# Fitting a minibinder to a streptococcal acetyltransferase

The surface covered by this minibinder, on a Streptococcus acetyltransferase of the GNAT family, combines a largely hydrophobic stretch of strands and loops with an acidic helix at its edge. All structures and binding outcomes described here were predicted by modeling, not measured.

Target: MDYFYIMPLPQDLALEIANQWRYQPPLDAYTISANPEIYAVMISPEARGDRFFAVIRNAALMGYFCIDQDGETVDIRLGMKPSLTGQGNGRAFYQAIEDYLVEHVQPASIKLTVASSHQVAQKLFHALGFTEIEKQAEYIKMEKKLVCD

Starting binder: SLSKKQYEAYLKIKELTLEEKMKLIPGQKFEVKGDKVYVKDEDGNVLNEMSLETFEKMINFMGPKFYDKVVN

The predicted pose of the binder on its target:
Amino acid sequence: MDYFYIMPLPQDLALEIANQWRYQPPLDAYTISANPEIYAVMISPEARGDRFFAVIRNAALMGYFCIDQDGETVDIRLGMKPSLTGQGNGRAFYQAIEDYLVEHVQPASIKLTVASSHQVAQKLFHALGFTEIEKQAEYIKMEKKLVCD
Amino acid sequence: SLSKKQYEAYLKIKELTLEEKMKLIPGQKFEVKGDKVYVKDEDGNVLNEMSLETFEKMINFMGPKFYDKVVN
Repeated sequence: MDYFYIMPLPQDLALEIANQWRYQPPLDAYTISANPEIYAVMISPEARGDRFFAVIRNAALMGYFCIDQDGETVDIRLGMKPSLTGQGNGRAFYQAIEDYLVEHVQPASIKLTVASSHQVAQKLFHALGFTEIEKQAEYIKMEKKLVCD
Repeated sequence: SLSKKQYEAYLKIKELTLEEKMKLIPGQKFEVKGDKVYVKDEDGNVLNEMSLETFEKMINFMGPKFYDKVVN
């Protein structure tokens, strides 16, 4: 039985993610060191502020997410440890994040962006209740509206 | 928010040594070398490493909810 825990992203784990995590196509869009804007934010405690989180499974780092709240909508970026990708971990990883958001942020909707080339993630997010709200050549923006309950 | 049981578990966890806290996490083993902690599965495969400081912070965030369910 897996126990999920979410904590503010500590500096040493932020540096691991930013400098050491590498993804191969079709996941290469998620490599932080290849994305200068997000890289600069992730390596700076001041710039990260209170928007970045580690997702811990039992006692091991599983991934991270960050939030950008716009009214009742939260936009998230998330990334799972490269060694855990492609092994059926995605549903549990996302559900841990959504559970945190429901408990602590209470948004009306969640938005995220998926690489157009990442069909596995697109299928997963559709199965989780996301729909496409914007499609560009390299990216698809998706939204899940949280029904009031 | 913490229930009364969760708060009492928090107080008990606060008094535990790091080794005692490590034993509360099921299905995982830990090895401390210098200022790093290596997190391992039951077969001994390294799942990840982190600083001792980060590991202690993680335990403090896990503790009240986890400890109450495992110990009580």

At the outset, the binder's third helix lay across target Tyr3, Tyr5, Met7 and Asp12, while its strands and a loop met target Asn58, Ala59 and Ala60. Each design made two swaps in the incumbent, the best binder so far.

## Asparagine 48 to glutamate, methionine 58 to serine

Predicted binding was weaker, and the complex could not be modeled reliably. Binder Asn48, on the third strand, had hydrogen-bonded to the backbone of target Leu61, and helical Met58 had rested against target Met7, Ile56 and Ala59. Glutamate lacks asparagine's donor group and serine offers little hydrophobic surface, so either could have been responsible.

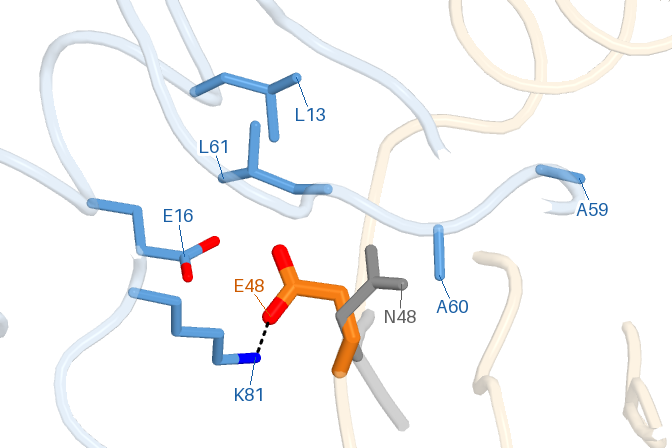
Asparagine 48 to glutamate near target Ala60 and Leu61, with the old side chain gray, the new orange and target residues blue. Throughout, dashed lines are the polar contacts of just the one model drawn; the discussion ignores those that don't recur across predictions.

## Glutamine 28 to glutamate, leucine 47 to isoleucine

This pair made predicted binding much weaker, leaving no trustworthy pose. The binder's loop residue Gln28 had hydrogen-bonded to the backbone of target Ala59, and its strand residue Leu47 had covered target Ala60. Glutamate cannot donate such a bond, while isoleucine's branching may have altered the packing.

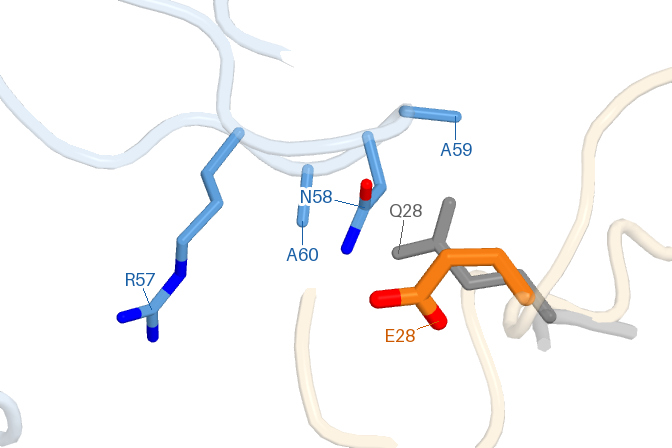
Glutamine 28 to glutamate, overlaid on the incumbent's pose near target Asn58 and Ala59.

## Methionines 58 and 62 to isoleucine

Predicted binding was essentially unchanged, so the incumbent stayed. On the binder's third helix, Ile58 added target Tyr5 to its contacts, and Ile62 reached beyond Tyr5 to Asn58 and Ala59. Binder Ile25 and Gln28 lost hold of Ala59, perhaps offsetting those gains.

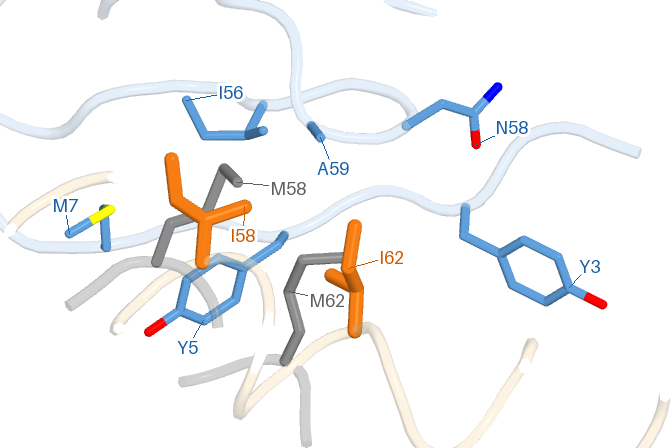
Methionines 58 and 62 to isoleucine beside target Tyr5, Met7 and Ala59.

## Phenylalanine 30 to tyrosine, methionine 62 to arginine

The prediction was for much weaker binding, with no dependable placement. Binder Phe30, on the first strand, had leaned on target Ala59, and Met62 on target Tyr5. Both swaps brought polar groups to hydrophobic contacts, where shedding water may have been costly.

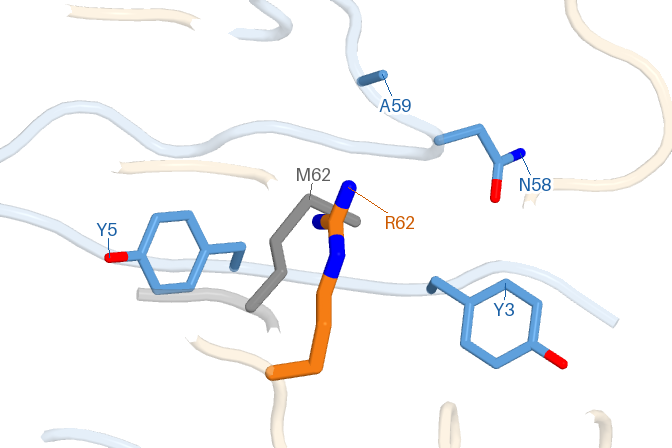
Methionine 62 to arginine near target Tyr3 and Tyr5.

## Valine 39 to leucine, methionine 50 to isoleucine

Much weaker binding was predicted here. Binder Val39, on the second strand, had sat against target Ala60, while Met50 on the third only grazed target Asp12, Leu13 and Ala59. Both swaps preserved hydrophobicity, suggesting a problem of shape, but the pose was too uncertain to tell.

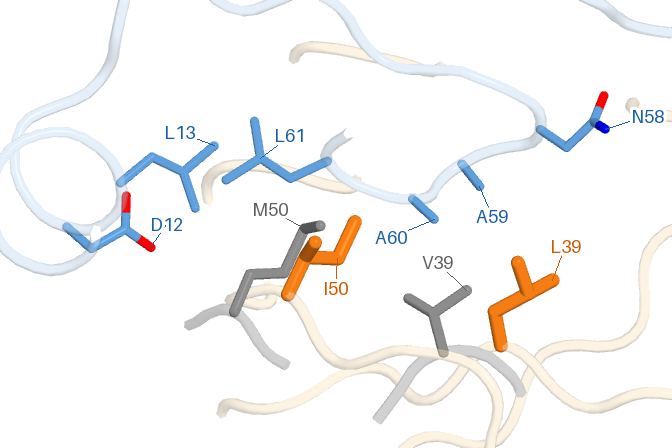
Valine 39 to leucine and methionine 50 to isoleucine near target Leu13, Ala59 and Ala60.

## Methionine 50 to phenylalanine, phenylalanine 61 to isoleucine

Predicted binding came out weaker, without a settled pose. The binder's helical Phe61 had covered target Tyr5, Met7 and Pro8. Replacing it may have mattered, or a rigid ring at binder position 50 may have crowded the interface.

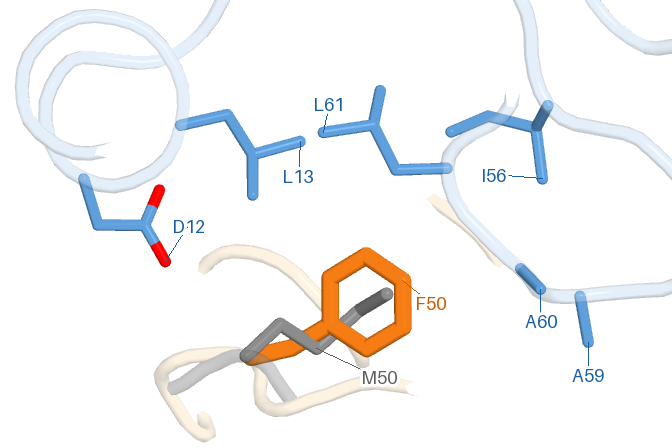
Methionine 50 to phenylalanine near target Asp12, Leu13 and Ala59.

## Asparagine 60 to aspartate, lysine 65 to arginine

These third-helix swaps left predicted binding about level and were not kept. Binder position 60 made no lasting contact either way. Arg65 gave up lysine's salt bridge to target Glu103 and merely brushed Phe4 and Tyr5, suggesting that the bridge contributed little.

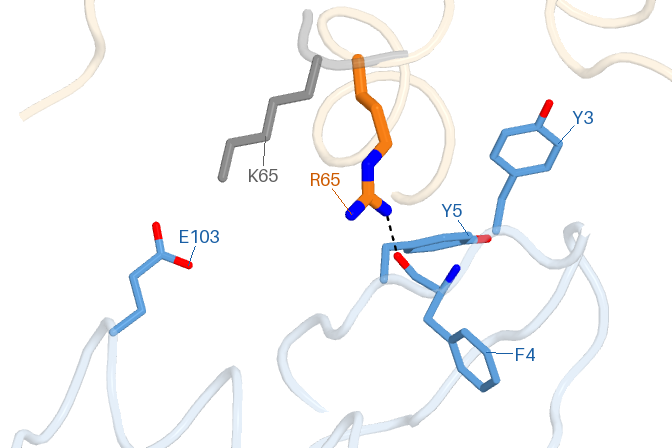
Lysine 65 to arginine near target Phe4, Tyr5 and Glu103.

## Isoleucine 25 to leucine, lysine 57 to alanine

Predicted binding held steady, and the incumbent remained. In the binder's loop, Leu25 loosened its contact with target Ala59, and Gln28 moved its hydrogen bond to the backbone of target Asn58. Helical position 57 only skimmed target Met7 with either side chain.

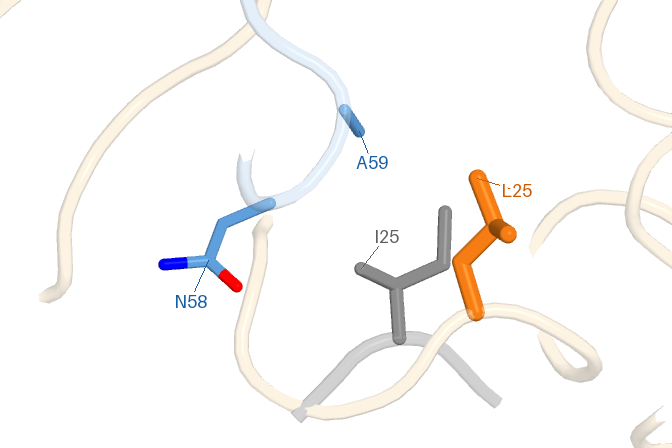
Isoleucine 25 to leucine beside target Asn58 and Ala59.

## Phenylalanine 30 to leucine, methionine 62 to tryptophan

Binding was predicted to be weaker, and the binder's position was uncertain. Leucine may have fallen short of target Ala59, or tryptophan may have been too bulky beside target Tyr5.

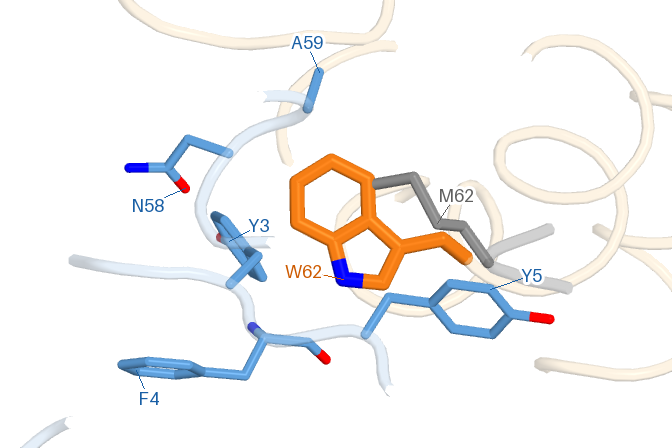
Methionine 62 to tryptophan near target Tyr3, Tyr5 and Ala59.

## Methionine 62 to isoleucine, lysine 65 to tyrosine

Predicted binding was stronger, making this the new incumbent. Binder Ile62 extended its packing from target Tyr5 to Tyr3 and Ala59, and Tyr65 traded the Glu103 salt bridge for contact with Tyr3. Covering the target's aromatic rings plausibly helped. Ile62 had been neutral alongside Ile58, so its own share was unclear.

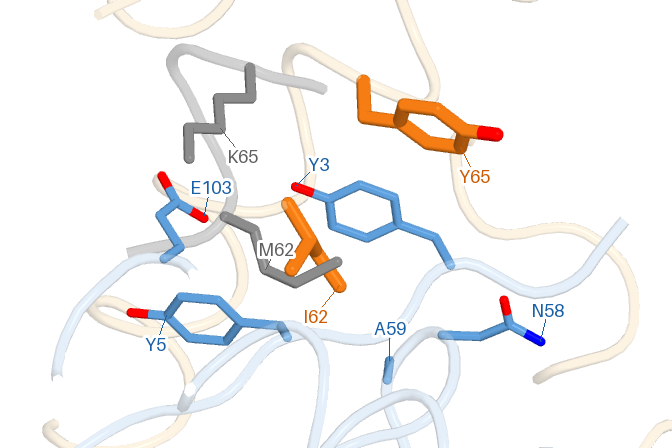
Methionine 62 to isoleucine and lysine 65 to tyrosine near target Tyr3, Tyr5 and Glu103.

## Isoleucine 25 to valine, phenylalanine 61 to glycine

The two smaller residues gave stronger predicted binding and were carried forward. Binder Val25 only grazed target Asn58 and Ala59, and Gly61 gave up most of phenylalanine's contact with target Tyr5. Elsewhere, binder Gln28 switched its hydrogen bond to Asn58, and Thr54 regained target Leu13. Less bulk may have let the binder settle, though the contacts do not clearly explain the gain.

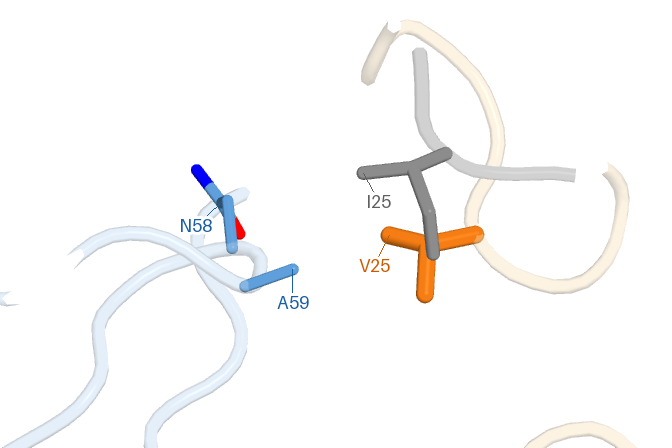
Isoleucine 25 to valine beside target Asn58 and Ala59.

## Phenylalanine 30 to valine, threonine 54 to alanine

Predicted binding became far weaker, and no convincing complex emerged. The binder's helical Thr54 had hydrogen-bonded to target Asp12 while nestling against Pro10 and Leu13. Alanine removed that hydroxyl, and valine shortened the side chain facing target Ala59.

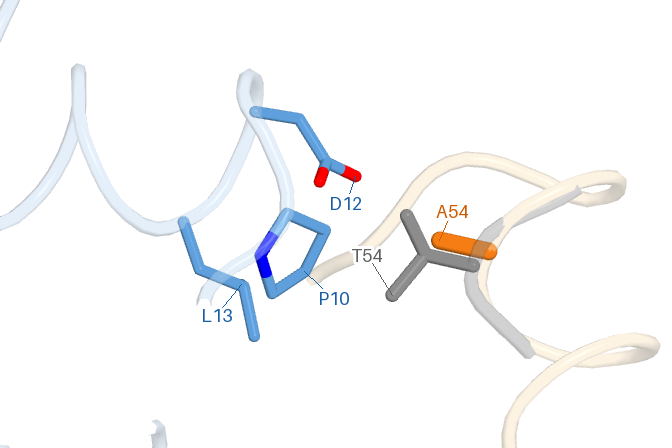
Threonine 54 to alanine, overlaid on the incumbent's pose near target Pro10, Asp12 and Leu13.

## Phenylalanine 30 to leucine, glycine 61 to alanine

This design had much weaker predicted binding. Binder Leu30 no longer held target Ala59, while Ala61 made closer contact with target Tyr5. The missing ring is a plausible cause, though the added methyl could also have shifted the helix.

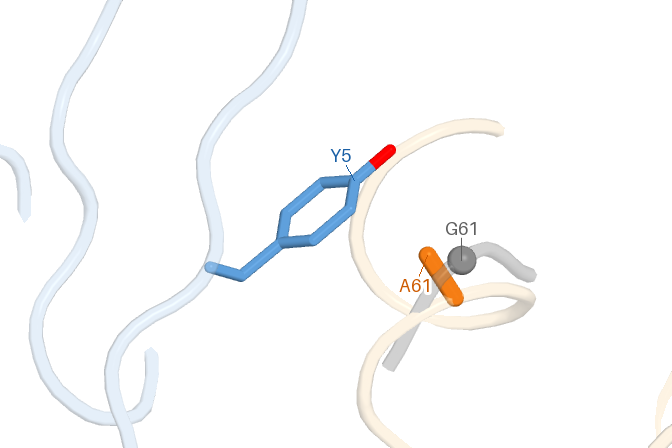
Glycine 61 to alanine beside target Tyr5.

## Valine 39 to tryptophan, glycine 61 to tyrosine

With these two rings, predicted binding was far weaker and the pose unresolved. Tryptophan may have overfilled the space where binder Val39 met target Ala60, while tyrosine restored bulk beside target Tyr5.

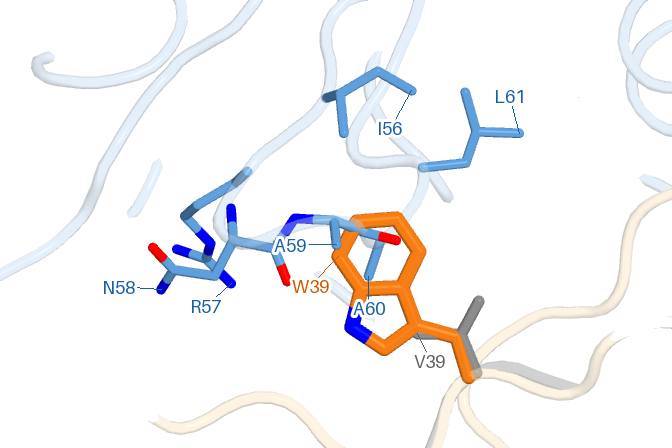
Valine 39 to tryptophan, overlaid on the incumbent's pose near target Ala59 and Ala60.

## Glutamine 28 to asparagine, methionine 58 to histidine

Modeling gave much weaker binding and no reliable arrangement. The shorter amide at binder position 28 may have missed the backbone of target Asn58. Histidine put a polar ring where methionine had fitted against target Met7, Ile56 and Ala59.

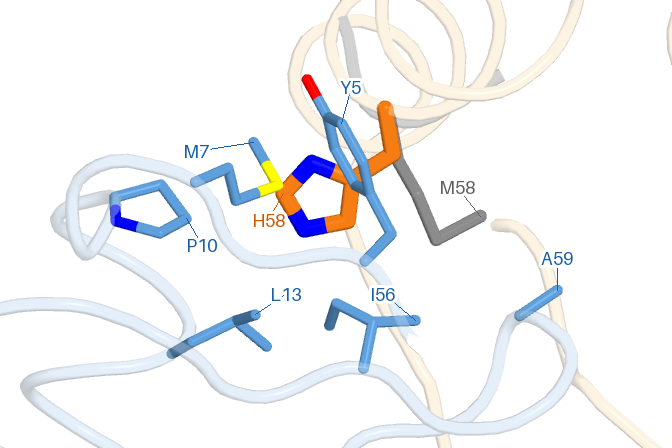
Methionine 58 to histidine, overlaid on the incumbent's pose near target Met7, Ile56 and Ala59.

## Phenylalanine 30 to arginine, glutamate 49 to lysine

Weaker predicted binding followed. Binder Arg30 only skimmed target Asn58 and Ala59, and binder Val39 and Leu47 both came away from target Ala60, suggesting looser strand packing. Lys49, on the third strand, stayed marginal to target Leu13 and Glu16 despite its complementary charge.

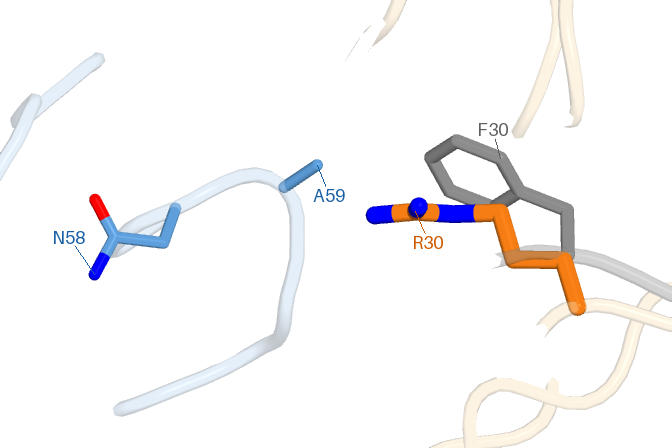
Phenylalanine 30 to arginine beside target Asn58 and Ala59.

## Proline 64 to isoleucine, tyrosine 65 to phenylalanine

Predicted binding grew stronger, and this design became the incumbent. The ring at binder position 65 moved from target Tyr3 to Tyr5. Binder Val25 picked up Tyr3, and Asn48 gained a hydrogen bond to target Glu16. Position 64 made no steady contact either way, but removing proline may have made the third helix more regular.

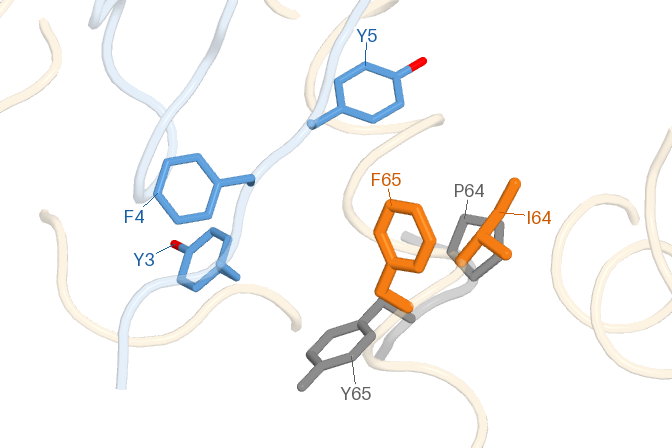
Proline 64 to isoleucine and tyrosine 65 to phenylalanine near target Tyr3 and Tyr5.

## Glutamine 28 to glutamate, methionine 58 to valine

The outcome was weaker predicted binding. Binder Glu28 still touched target Asn58 but lost the backbone hydrogen bond, and the shorter Val58 no longer reached target Met7. Packing against target Tyr3 and Tyr5 also thinned.

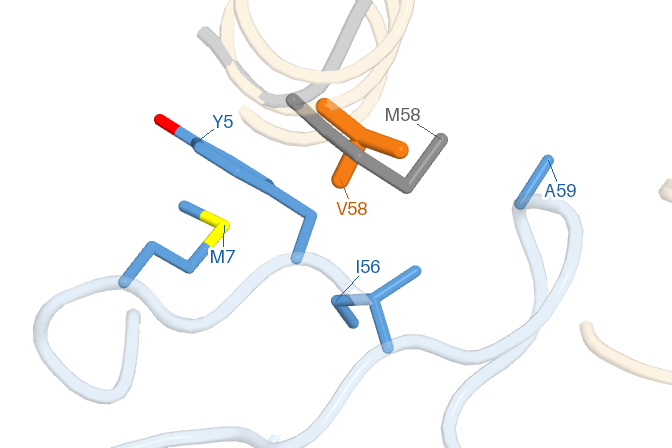
Methionine 58 to valine near target Met7, Ile56 and Ala59.

## Methionine 22 to glutamate, glutamine 28 to glutamate

Predicted binding was much weaker. Binder Glu28 again lacked the hydrogen bond, and Val25 lost target Tyr3. Position 22, on the second helix, had no steady target contact, so charge there may have disturbed the binder's own fold.

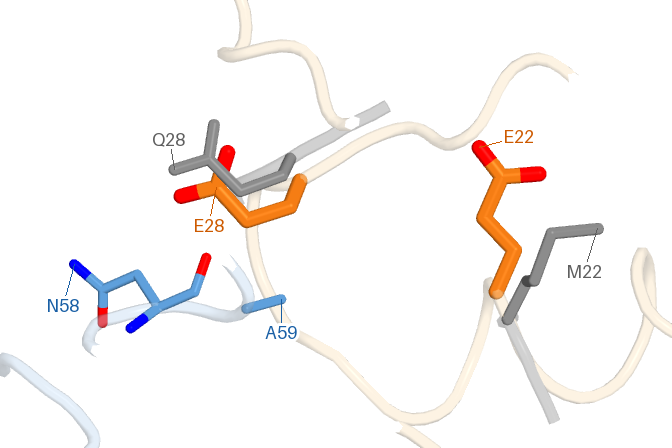
Glutamine 28 to glutamate and methionine 22 to glutamate, with target Asn58 and Ala59.

## What the predictions favor

The best design combined Val25, Gly61, Ile62, Ile64 and Phe65. Its interface was modeled with confidence, and its predicted binding was much stronger than the starting binder's.

Final binder: SLSKKQYEAYLKIKELTLEEKMKLVPGQKFEVKGDKVYVKDEDGNVLNEMSLETFEKMINGIGIFFYDKVVN

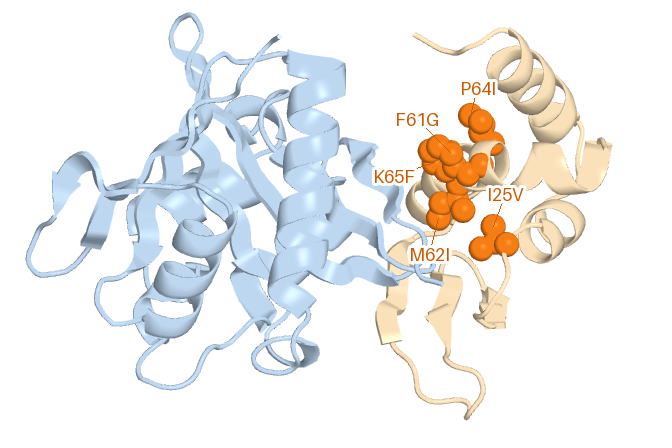
The final complex, with the target pale blue, the binder pale orange and changed side chains as orange spheres.

The predictions favor hydrophobic cover for target Tyr3 and Tyr5, supplied by binder Val25, Pro26, Ile62, Phe65 and Phe66, with glycine at 61. Binder position 58 suited methionine or isoleucine against target Met7 and Ile56, Phe30 met target Ala59, and Leu47 covered target Ala60.

Neutral polar side chains provided the anchors: binder Gln28 to the backbone of target Asn58, Asn48 to target Glu16 and the Leu61 backbone, and Ser51 and Thr54 to target Asp12.

Because swaps came in pairs, individual blame remains an inference. Still, the predictions argue against replacing binder Phe30 or Gln28, enlarging Val39, or putting short or polar side chains at position 58.